# Designing a nanobody against the LpdD-like chaperone-like domain protein of Paenibacillus

## The helical face and the starting nanobody

The residue that stands out on this site is a tryptophan: a broad aromatic side chain on a helix, within reach of a binder. Basic residues and a tyrosine follow it along the chain, and a separate helical stretch offers acidic and amide side chains. A binder here has to deal with greasy and charged surface side by side.

The target is the LpdD-like chaperone-like domain-containing protein from Paenibacillus, and the binder is a nanobody. Structures and outcomes alike are computed; no binding has been measured.

Target sequence: MSSWKVPEQAIQCRVTAIGRDWLIVLTGGDKESDHHIGAISTIYRDLETEEPQVMTQSIPGHKEHLLTEDMAQEAAQVLNGNITIIAGVHFDHLKKEQIAEVVDASWQVFRSTLYKHLNHN

Starting nanobody sequence: DVQLVESGGGSVQAGGSLRLSCAASGRLSSDYVAAWFRQAPGKEREFVVAIFLSDGDTSYADSVKGRFTISVDNAKDTVYLQMNSLKPEDTAVYYCAAIEFPPGSPRGKFYWGLGTQVTVSS

Here is the predicted structure of the unmutated complex.
């Protein structure tokens, strides 16, 4: 594993209640002013089958959908209502090992935010 | 894999207390969050409380703050829920959960108990 680590507070996560539903926004990057949304996933229950369904929209060239899809499914295990995950996490010029560190840091921030703020349920 | 077994549920009158226990079959290391959820008849399962085993930080649902306390006995791999000042609205099946966050995993692994019934009569 690379010795490089994601800088402290370079990735942020916010959880917002919208009535019964939830908006979760994950942002991060080298320059806070340059954060850009790369993907959005919404998880909801199908009205007829009651099975969870995930809808995802990604911006071409972005891979945040790999995070938002899985994060939506995890959030749905602990939150009720429809859940939308928006992610824009981008660091310039990363090597392969550094991309893995960004993914791990993104999950750590997401989980810390999600489970520490469930009191808004 | 971790198996969770709840105990300590029962019937109590309003204002009373109960202590729930959740025994884990495996080691609850610092990589876990332990939590309690509850589900009343005809309602969705709802969050009650969580504790991060990494640092002991806790999060309580607003409806139980000041009345319920989560704790962990690391030597016994057991999670407790002390429930005081119980109200009829607390009537539910209470589920213990453990959420493991393994390094490099895209999602946490959830382990759920089978639940224990708590009934609070007025």
């Amino acid at each position: 594993m690379s010795s490089w680590k994601v800088p402290e507070q370079a990735i942020q996560c916010r959880v917002t209640a919208i009535g019964r539903d939830w908006l979760i926004v994950l942002t991060g990057g080298d320059k806070e002013s340059d954060h850009h949304i790369g993907a959005i996933s919404t998880i909801y229950r199908d009205l007829e089958t009651e099975e969870p369904q995930v809808m995802t929209q990604s911006i071409p060239g972005h891979k945040e959908h790999l995070l938002t899809e899985d994060m939506a499914q995890e959030a749905a295990q602990v939150l009720n209502g429809n859940i939308t995950i928006i992610a824009g996490v981008h660091f310039d010029h990363l090597k392969k090992e550094q991309i893995a560190e960004v993914v791990d840091a993104s999950w750590q921030v997401f989980r810390s935010t999600l489970y520490k703020h469930l009191n808004h349920n | 894999d971790v198996q969770l077994v709840e105990s300590g549920g029962g019937s109590v009158q309003a204002g009373g207390s109960l202590r729930l226990s959740c025994a884990a079959s495996g080691r609850l290391s610092s990589d876990y969050v332990a939590a309690w959820f509850r589900q009343a008849p005809g309602k969705e399962r709802e969050f009650v409380v969580a504790i991060f085993l990494s640092d002991g930080d806790t999060s309580y649902a607003d409806s139980v703050k000041g009345r319920f306390t989560i704790s962990v006995d690391n030597a016994k791999d057991t999670v407790y829920l002390q429930m005081n000042s119980l109200k009829p609205e607390d009537t539910a099946v209470y589920y213990c959960a453990a959420i493991e966050f393994p390094p490099g995993s895209p999602r946490g692994k959830f382990y759920w108990g089978l639940g224990t019934q708590v009934t609070v009569s007025s």

Numbering runs sequentially along each chain, so the nanobody numbers do not follow an antibody scheme.

The tryptophan is W107 of the target. Near it lie R111, Y115 and K116, while D70, E74, Q77 and V78 make up the other stretch. In the starting model, the nanobody's CDR2 works around K116: F52 lies against S112, Y115 and K116, D55 and D57 each form a salt bridge with K116, and the S59 side chain hydrogen-bonds to that lysine's backbone. CDR3 covers the middle, with F101 against R111 and Y115, P106 on W107, R107 near D70, and F110 over E74, Q77 and V78. The framework contributes too: F37 touches V78, R45 bonds to Q77 and N80, E44 pairs with R20, and F47 reaches L118 and N121. This nanobody is the first incumbent.

## CDR2 beside Y115 and K116

The first design carries two CDR2 edits, A50G and S59E. In the incumbent, A50 makes only slight contact with the target's Y115, while S59 hydrogen-bonds through its side chain to the backbone of K116 and rests against that residue.

Binder with A50G and S59E: predicted to be a much weaker hit than the incumbent, which stays in place. The model gives no trustworthy placement for either new side chain. A glutamate near a lysine looks reasonable on charge alone, so the contacts leave this large loss unexplained, and the two edits cannot be separated.

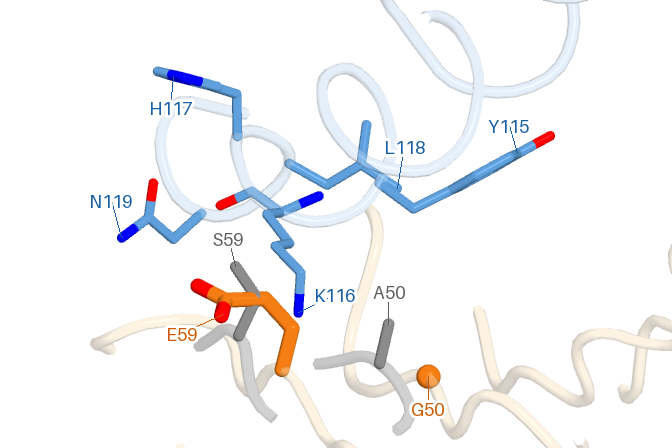
Close-up of the A50G and S59E edits near target residues Y115, K116, H117, L118 and N119, with the old side chains gray, the new ones orange and the target's residues blue. These views use one predicted model apiece and draw its polar contacts as dashes; a bond that most other predictions lack is treated as absent in the text.

## The CDR3 loop over W107 and R111

The next design makes one edit in CDR3, G104P. The binder's G104 sits at the margin of the interface, just grazing the target residue that shares its number, D104.

The G104P variant's predicted binding to the target underperforms the incumbent's, and the glycine is kept. Where the proline ends up is uncertain. Proline restricts the backbone where glycine leaves it free, so a loop less able to take its preferred shape is a plausible cause.

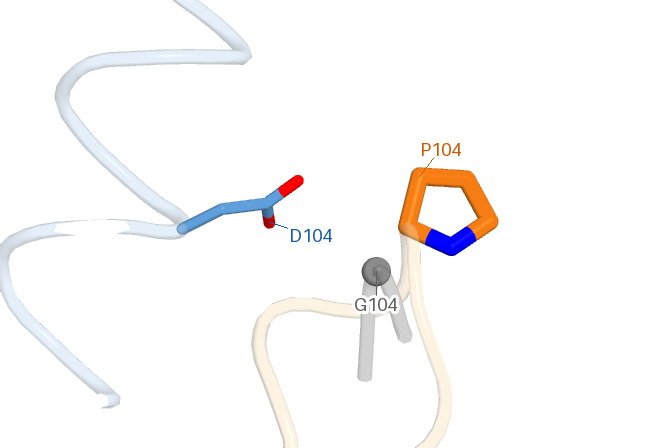
Close-up of the binder's G104P edit beside target residue D104.

F101D changes a CDR3 phenylalanine that lies against the target's R111 and Y115.

The predicted outcome of F101D for engagement of the target is a loss, and the incumbent stands. No dependable contacts can be read for the aspartate. It might have been expected to suit R111, but it also puts a charge where a greasy side chain had met Y115, which probably costs more than it returns.

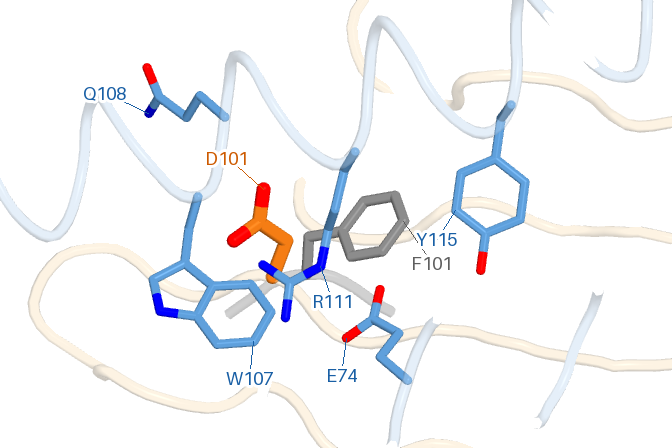
Close-up of the F101D edit, with target residues E74, W107, Q108, R111 and Y115.

Three CDR3 edits come together in the following design: F101W, P106Y and R107G. F101 covers R111 and Y115 as before. P106 lies on W107 and also hydrogen-bonds to it through its own backbone. R107 rests against D70.

Bearing the F101W, P106Y and R107G substitutions, the binder is predicted to bind the target less strongly, so none of them is carried forward. The new residues have no reliable placement. R107G takes a positive charge away from the neighborhood of D70, which may contribute, but the design does not show how the loss divides among its edits.

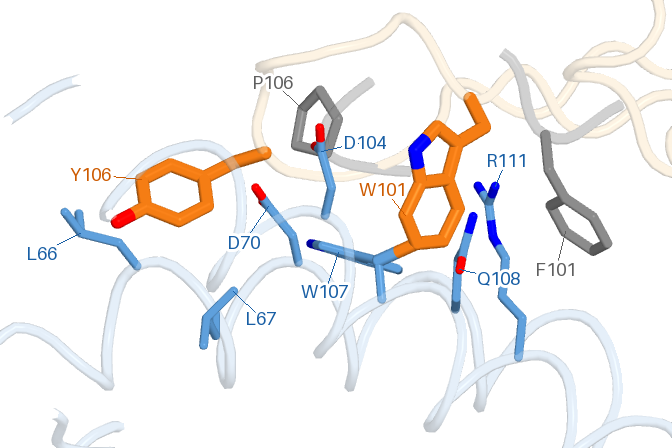
Close-up of the F101W and P106Y edits, with target residues L66, L67, D70, D104, W107, Q108 and R111.

## A50 near Y115, and R107 near D70

A50M returns to the CDR2 alanine that grazes Y115, this time as a single edit.

Binder with A50M: a far weaker hit than the incumbent, by prediction, and the alanine stays. The model is unsure where the methionine goes. It is much longer than alanine, so crowding in a spot that held a small side chain is the likeliest reading.

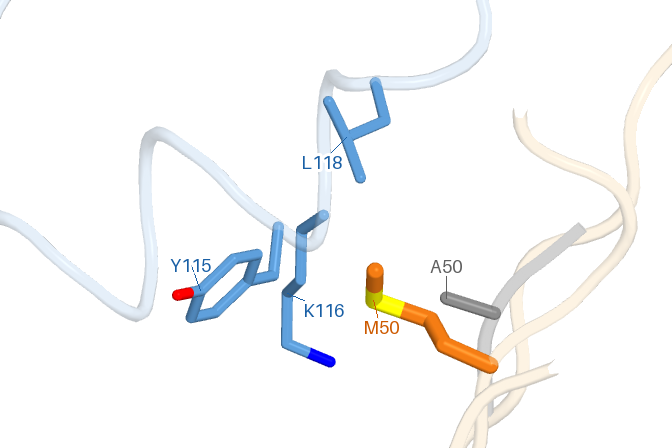
Close-up of the A50M edit near target residues Y115, K116 and L118.

R107K swaps one basic CDR3 residue for another at the position that leans on the target's D70.

The R107K variant's predicted binding to the target parallels the incumbent's, and the arginine is retained. The lysine is modelled in a salt bridge with D70, while F52 gives up its contact with S112. Both side chains carry a positive charge, which would explain why the swap matters so little.

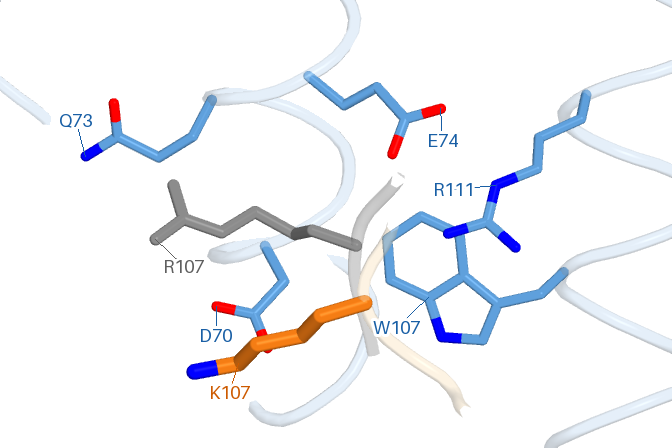
Close-up of the R107K edit, with target residues D70, Q73, E74, W107 and R111.

## CDR1 joins CDR3: positions 33 and 106

V33I and P106T are made together. V33, in CDR1, has no steady contact with the target. P106 is the proline that lies on W107 and bonds to it through the backbone.

The predicted outcome of V33I with P106T for engagement of the target is an improvement, and both edits are carried forward. I33 now reaches Y115, and T106 forms a backbone hydrogen bond to R111 in place of the contacts with W107. F52 loses S112 and F101 loses Y115. The larger isoleucine probably helps by offering Y115 more greasy surface, though the threonine may deserve some or all of the credit.

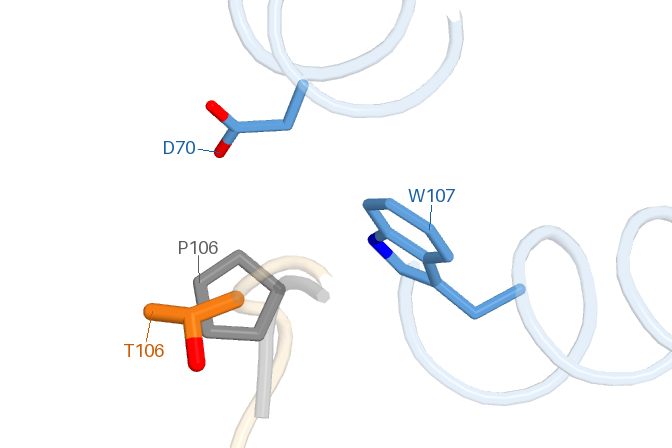
Close-up of the P106T edit, with target residues D70 and W107.

## Position 108 and the K116 side of CDR2

The next design combines F52I, D55N and G108V. In the new incumbent, F52 lies on Y115 and K116, D55 makes slight contact with K116, and G108 in CDR3 forms a backbone hydrogen bond to E74.

Bearing the F52I, D55N and G108V substitutions, the binder is predicted to bind the target much less strongly, and all three are dropped. No new contact can be read with confidence. Losing the aromatic ring at position 52 is one likely cost, but the other two edits may share the blame.

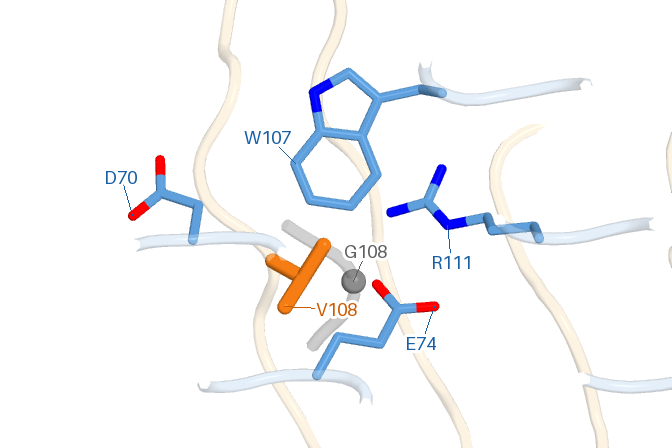
Close-up of the G108V edit, with target residues D70, E74, W107 and R111.

G108I then tests a single change at the glycine whose backbone bonds to E74.

Binder with G108I: predicted to be a much weaker hit than the incumbent, which is unchanged. The isoleucine's position is not resolved. It adds bulk where there was no side chain at all, and this version of the interface may lack room for it.

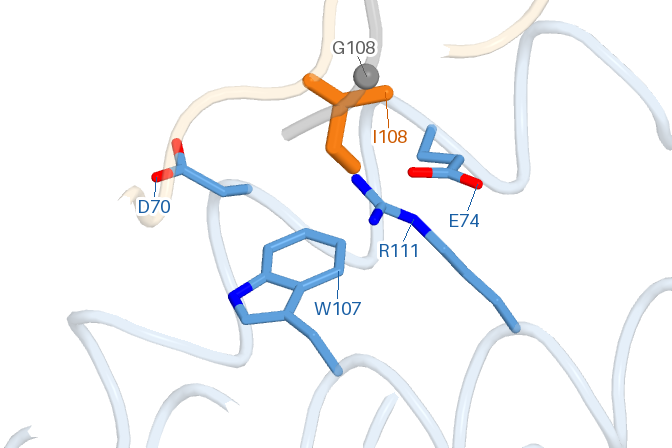
Close-up of the G108I edit, with target residues D70, E74, W107 and R111.

The same G108I edit comes back alongside two in CDR2, D57S and S59G. D57 holds a salt bridge with K116, and the S59 side chain hydrogen-bonds to the backbone of Y115 and K116. G108 still has its backbone bond to E74.

The predicted binding of the D57S, S59G and G108I variant far outperforms the incumbent's, and all three edits are kept. S57 now hydrogen-bonds to K116, G59 makes only light contact with Y115 and K116, and I108 lies against E74 and W107. Elsewhere, I33 adds R111, R45 bonds to Q77, and F47 moves from L118 to V78. The T106 backbone bond to R111 and the R107 salt bridge with D70 disappear. Since G108I alone does so badly, its value seems to depend on the CDR2 edits; how much each of those adds is unknown.

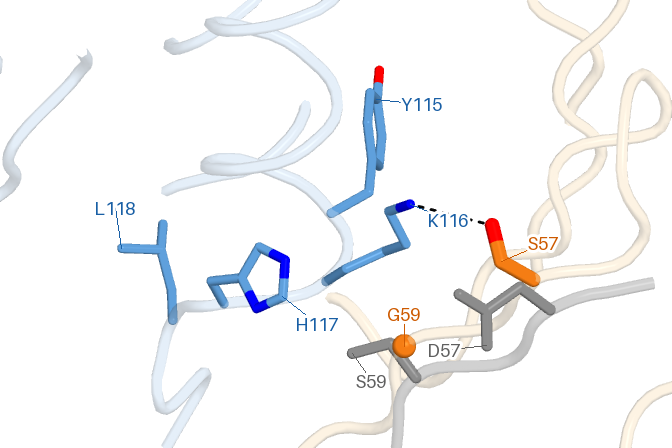
Close-up of the D57S and S59G edits near target residues Y115, K116, H117 and L118.

## All three loops around R111 and Y115

F52Q and T106W are paired in the next design. F52 now covers R111, Y115 and K116, while T106 only brushes D70.

The predicted outcome of F52Q with T106W for engagement of the target is a large loss, and the incumbent holds. Neither new side chain is placed reliably. Glutamine cannot replace the phenylalanine's aromatic surface, a probable factor, although the bulky tryptophan is not cleared.

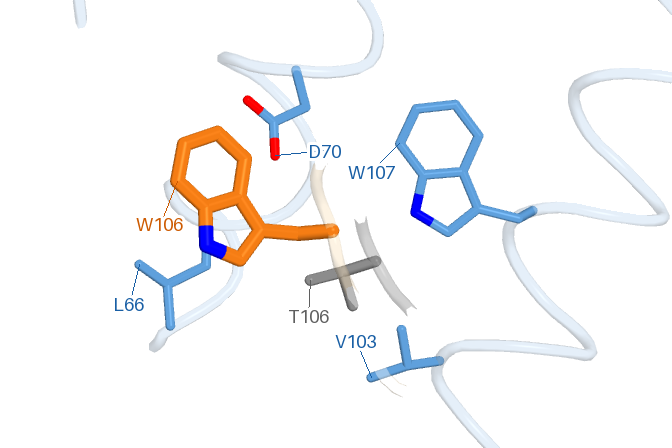
Close-up of the T106W edit, laid onto the incumbent's pose, with target residues L66, D70, V103 and W107.

I33V, G59S and F110L touch one residue in each loop, the first two restoring the starting residues. I33 lies on R111 and Y115, G59 is in light contact with Y115 and K116, and F110 covers E74 and Q77.

Bearing the I33V, G59S and F110L substitutions, the binder is predicted to bind the target far less strongly; I33, G59 and F110 remain. The model cannot settle the new contacts. Each of the outer two edits trims greasy surface, which may be part of the cause, but nothing here separates the three.

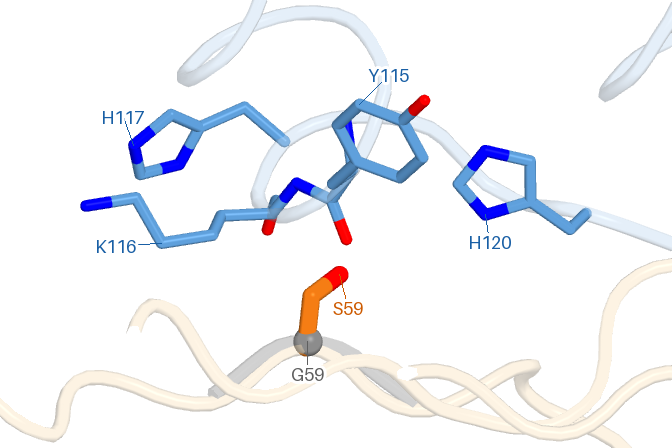
Close-up of the G59S edit, laid onto the incumbent's pose, with target residues Y115, K116, H117 and H120.

F101P revisits the CDR3 phenylalanine, which in this incumbent lies against W107 and R111.

Binder with F101P: a stronger hit than the incumbent, by prediction, and the proline is carried forward. P101 has only light contact with R111, while F110 gains V78. The direct contacts shrink at the edited position, so they do not account for the gain; proline's stiffer backbone may help the loop hold its shape.

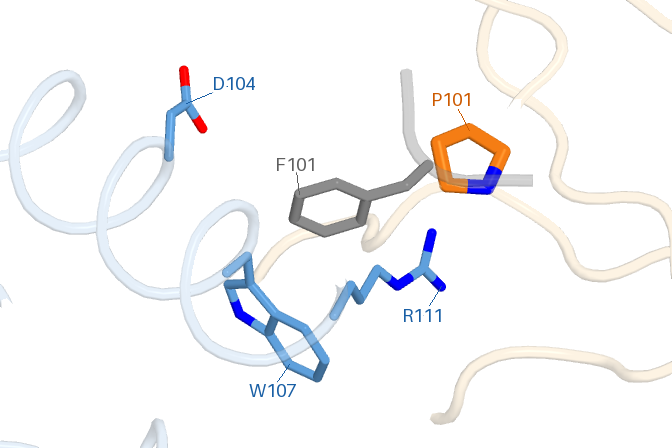
Close-up of the F101P edit, with target residues D104, W107 and R111.

S57N, I99Y and P102L are introduced together. S57 hydrogen-bonds to K116, I99 in CDR3 lies on Y115, and P102 lies on W107 and R111.

The predicted binding of the S57N, I99Y and P102L variant falls far below the incumbent's, and all three are rejected. No trustworthy contacts emerge for the replacements. Tyrosine is larger and more polar than isoleucine, which may not suit the place beside Y115, but the loss cannot be pinned on one edit.

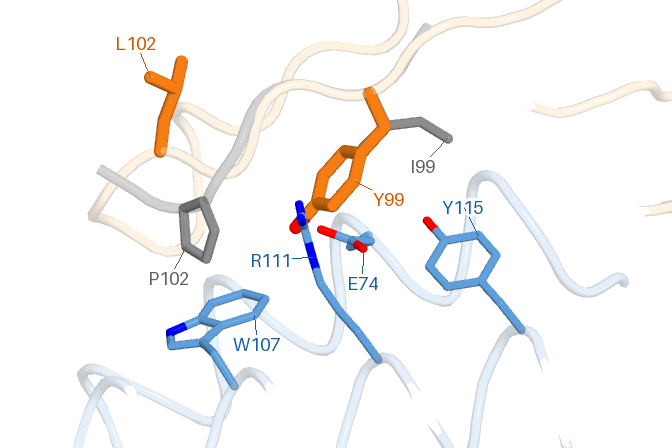
Close-up of the I99Y and P102L edits, laid onto the incumbent's pose, with target residues E74, W107, R111 and Y115.

D31V, S57R and I108L again span the three loops. D31 in CDR1 grazes R111, S57 bonds to K116, and I108 lies on W107.

The predicted outcome of D31V, S57R and I108L for engagement of the target is a large loss, so the incumbent keeps its own residues. The new side chains are not placed with confidence. An arginine at position 57 would bring positive charge toward K116, a likely source of repulsion, though the other edits may matter as much.

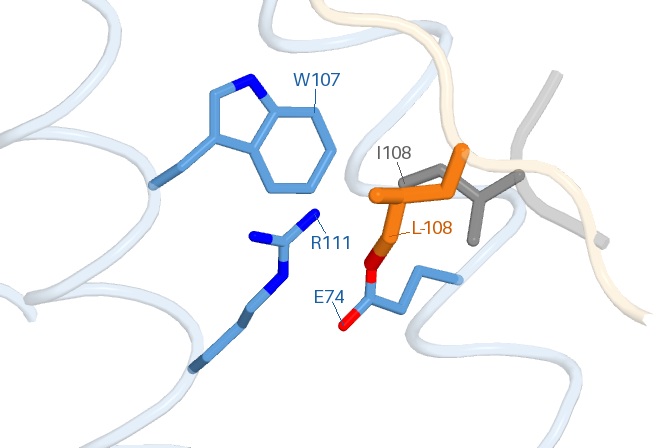
Close-up of the I108L edit, with target residues E74, W107 and R111.

## F52 and I99 against Y115

F52Q is now made on its own, at the CDR2 phenylalanine that covers R111, Y115 and K116.

Bearing the F52Q substitution, the binder is predicted to bind the target much less strongly, and the phenylalanine stays. The glutamine has no settled position. With no companion edit to blame, the loss of a greasy aromatic side chain is the natural inference.

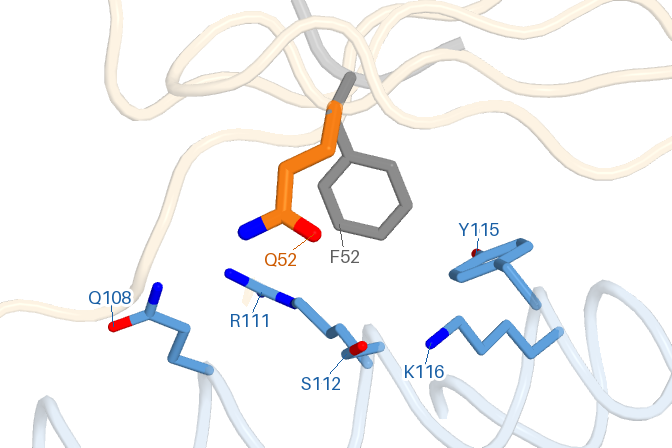
Close-up of the F52Q edit, with target residues Q108, R111, S112, Y115 and K116.

I99Q likewise stands alone, at the CDR3 isoleucine that lies on Y115.

Binder with I99Q: predicted to be a far weaker hit than the incumbent, and isoleucine is retained. The model offers no firm contacts for the glutamine. Putting a polar amide where a greasy side chain met the tyrosine probably explains the drop.

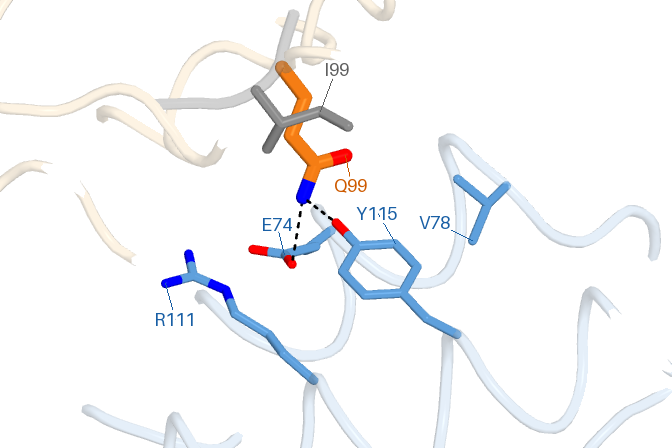
Close-up of the I99Q edit, with target residues E74, V78, R111 and Y115.

## The best design and what this target wants

The overall best is the design that added F101P. It carries V33I, D57S, S59G, F101P, P106T and G108I, and is predicted to bind far more strongly than the starting nanobody.

Final nanobody sequence: DVQLVESGGGSVQAGGSLRLSCAASGRLSSDYIAAWFRQAPGKEREFVVAIFLSDGSTGYADSVKGRFTISVDNAKDTVYLQMNSLKPEDTAVYYCAAIEPPPGSTRIKFYWGLGTQVTVSS

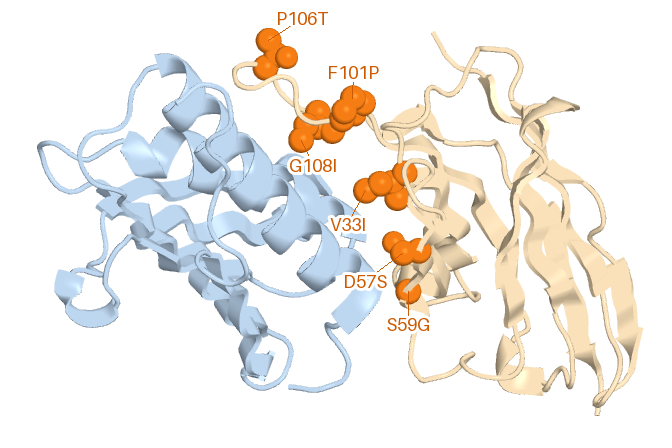
The whole final complex, with the target pale blue, the binder pale orange, and the side chains that differ from the start shown as orange spheres.

The predictions favor a greasy core around the target's Y115 and R111. F52 is the clearest case: glutamine fails there alone, and isoleucine fails in company, so keep the aromatic ring. Position 99 wants a greasy, nonaromatic side chain; glutamine fails alone and tyrosine in company. Isoleucine at 33 is favored, with less certainty, because it was never tested alone. Keep residue 50 small, since methionine is heavily penalized.

Beside K116, a small polar serine at 57 works in the best design. Asparagine and arginine appear only in losing combinations, and the aspartate it replaced had a salt bridge, so a formal charge pair is not essential here. Glycine at 59 belongs to the same successful combination, and its separate worth is untested.

Over W107 and E74, isoleucine at 108 is favored only with the CDR2 edits in place. Valine and leucine failed in mixed designs, so treat 108, 57 and 59 as a set. In CDR3, keep G104, and prefer proline at 101 to phenylalanine, with aspartate there disfavored. Threonine at 106 arrived in a winning pair, while tyrosine and tryptophan there appear only in losing groups. A basic residue at 107 is a sensible default, as arginine and lysine scored alike in the starting background. F110 and P102 are best left alone, though the evidence comes from combined edits.

Above all, avoid polar replacements at 52 and 99, bulk at 50, and isolated changes at 108. The framework residues F37, E44, R45 and F47 also touch the target in the final model, but none was varied, so their importance remains open.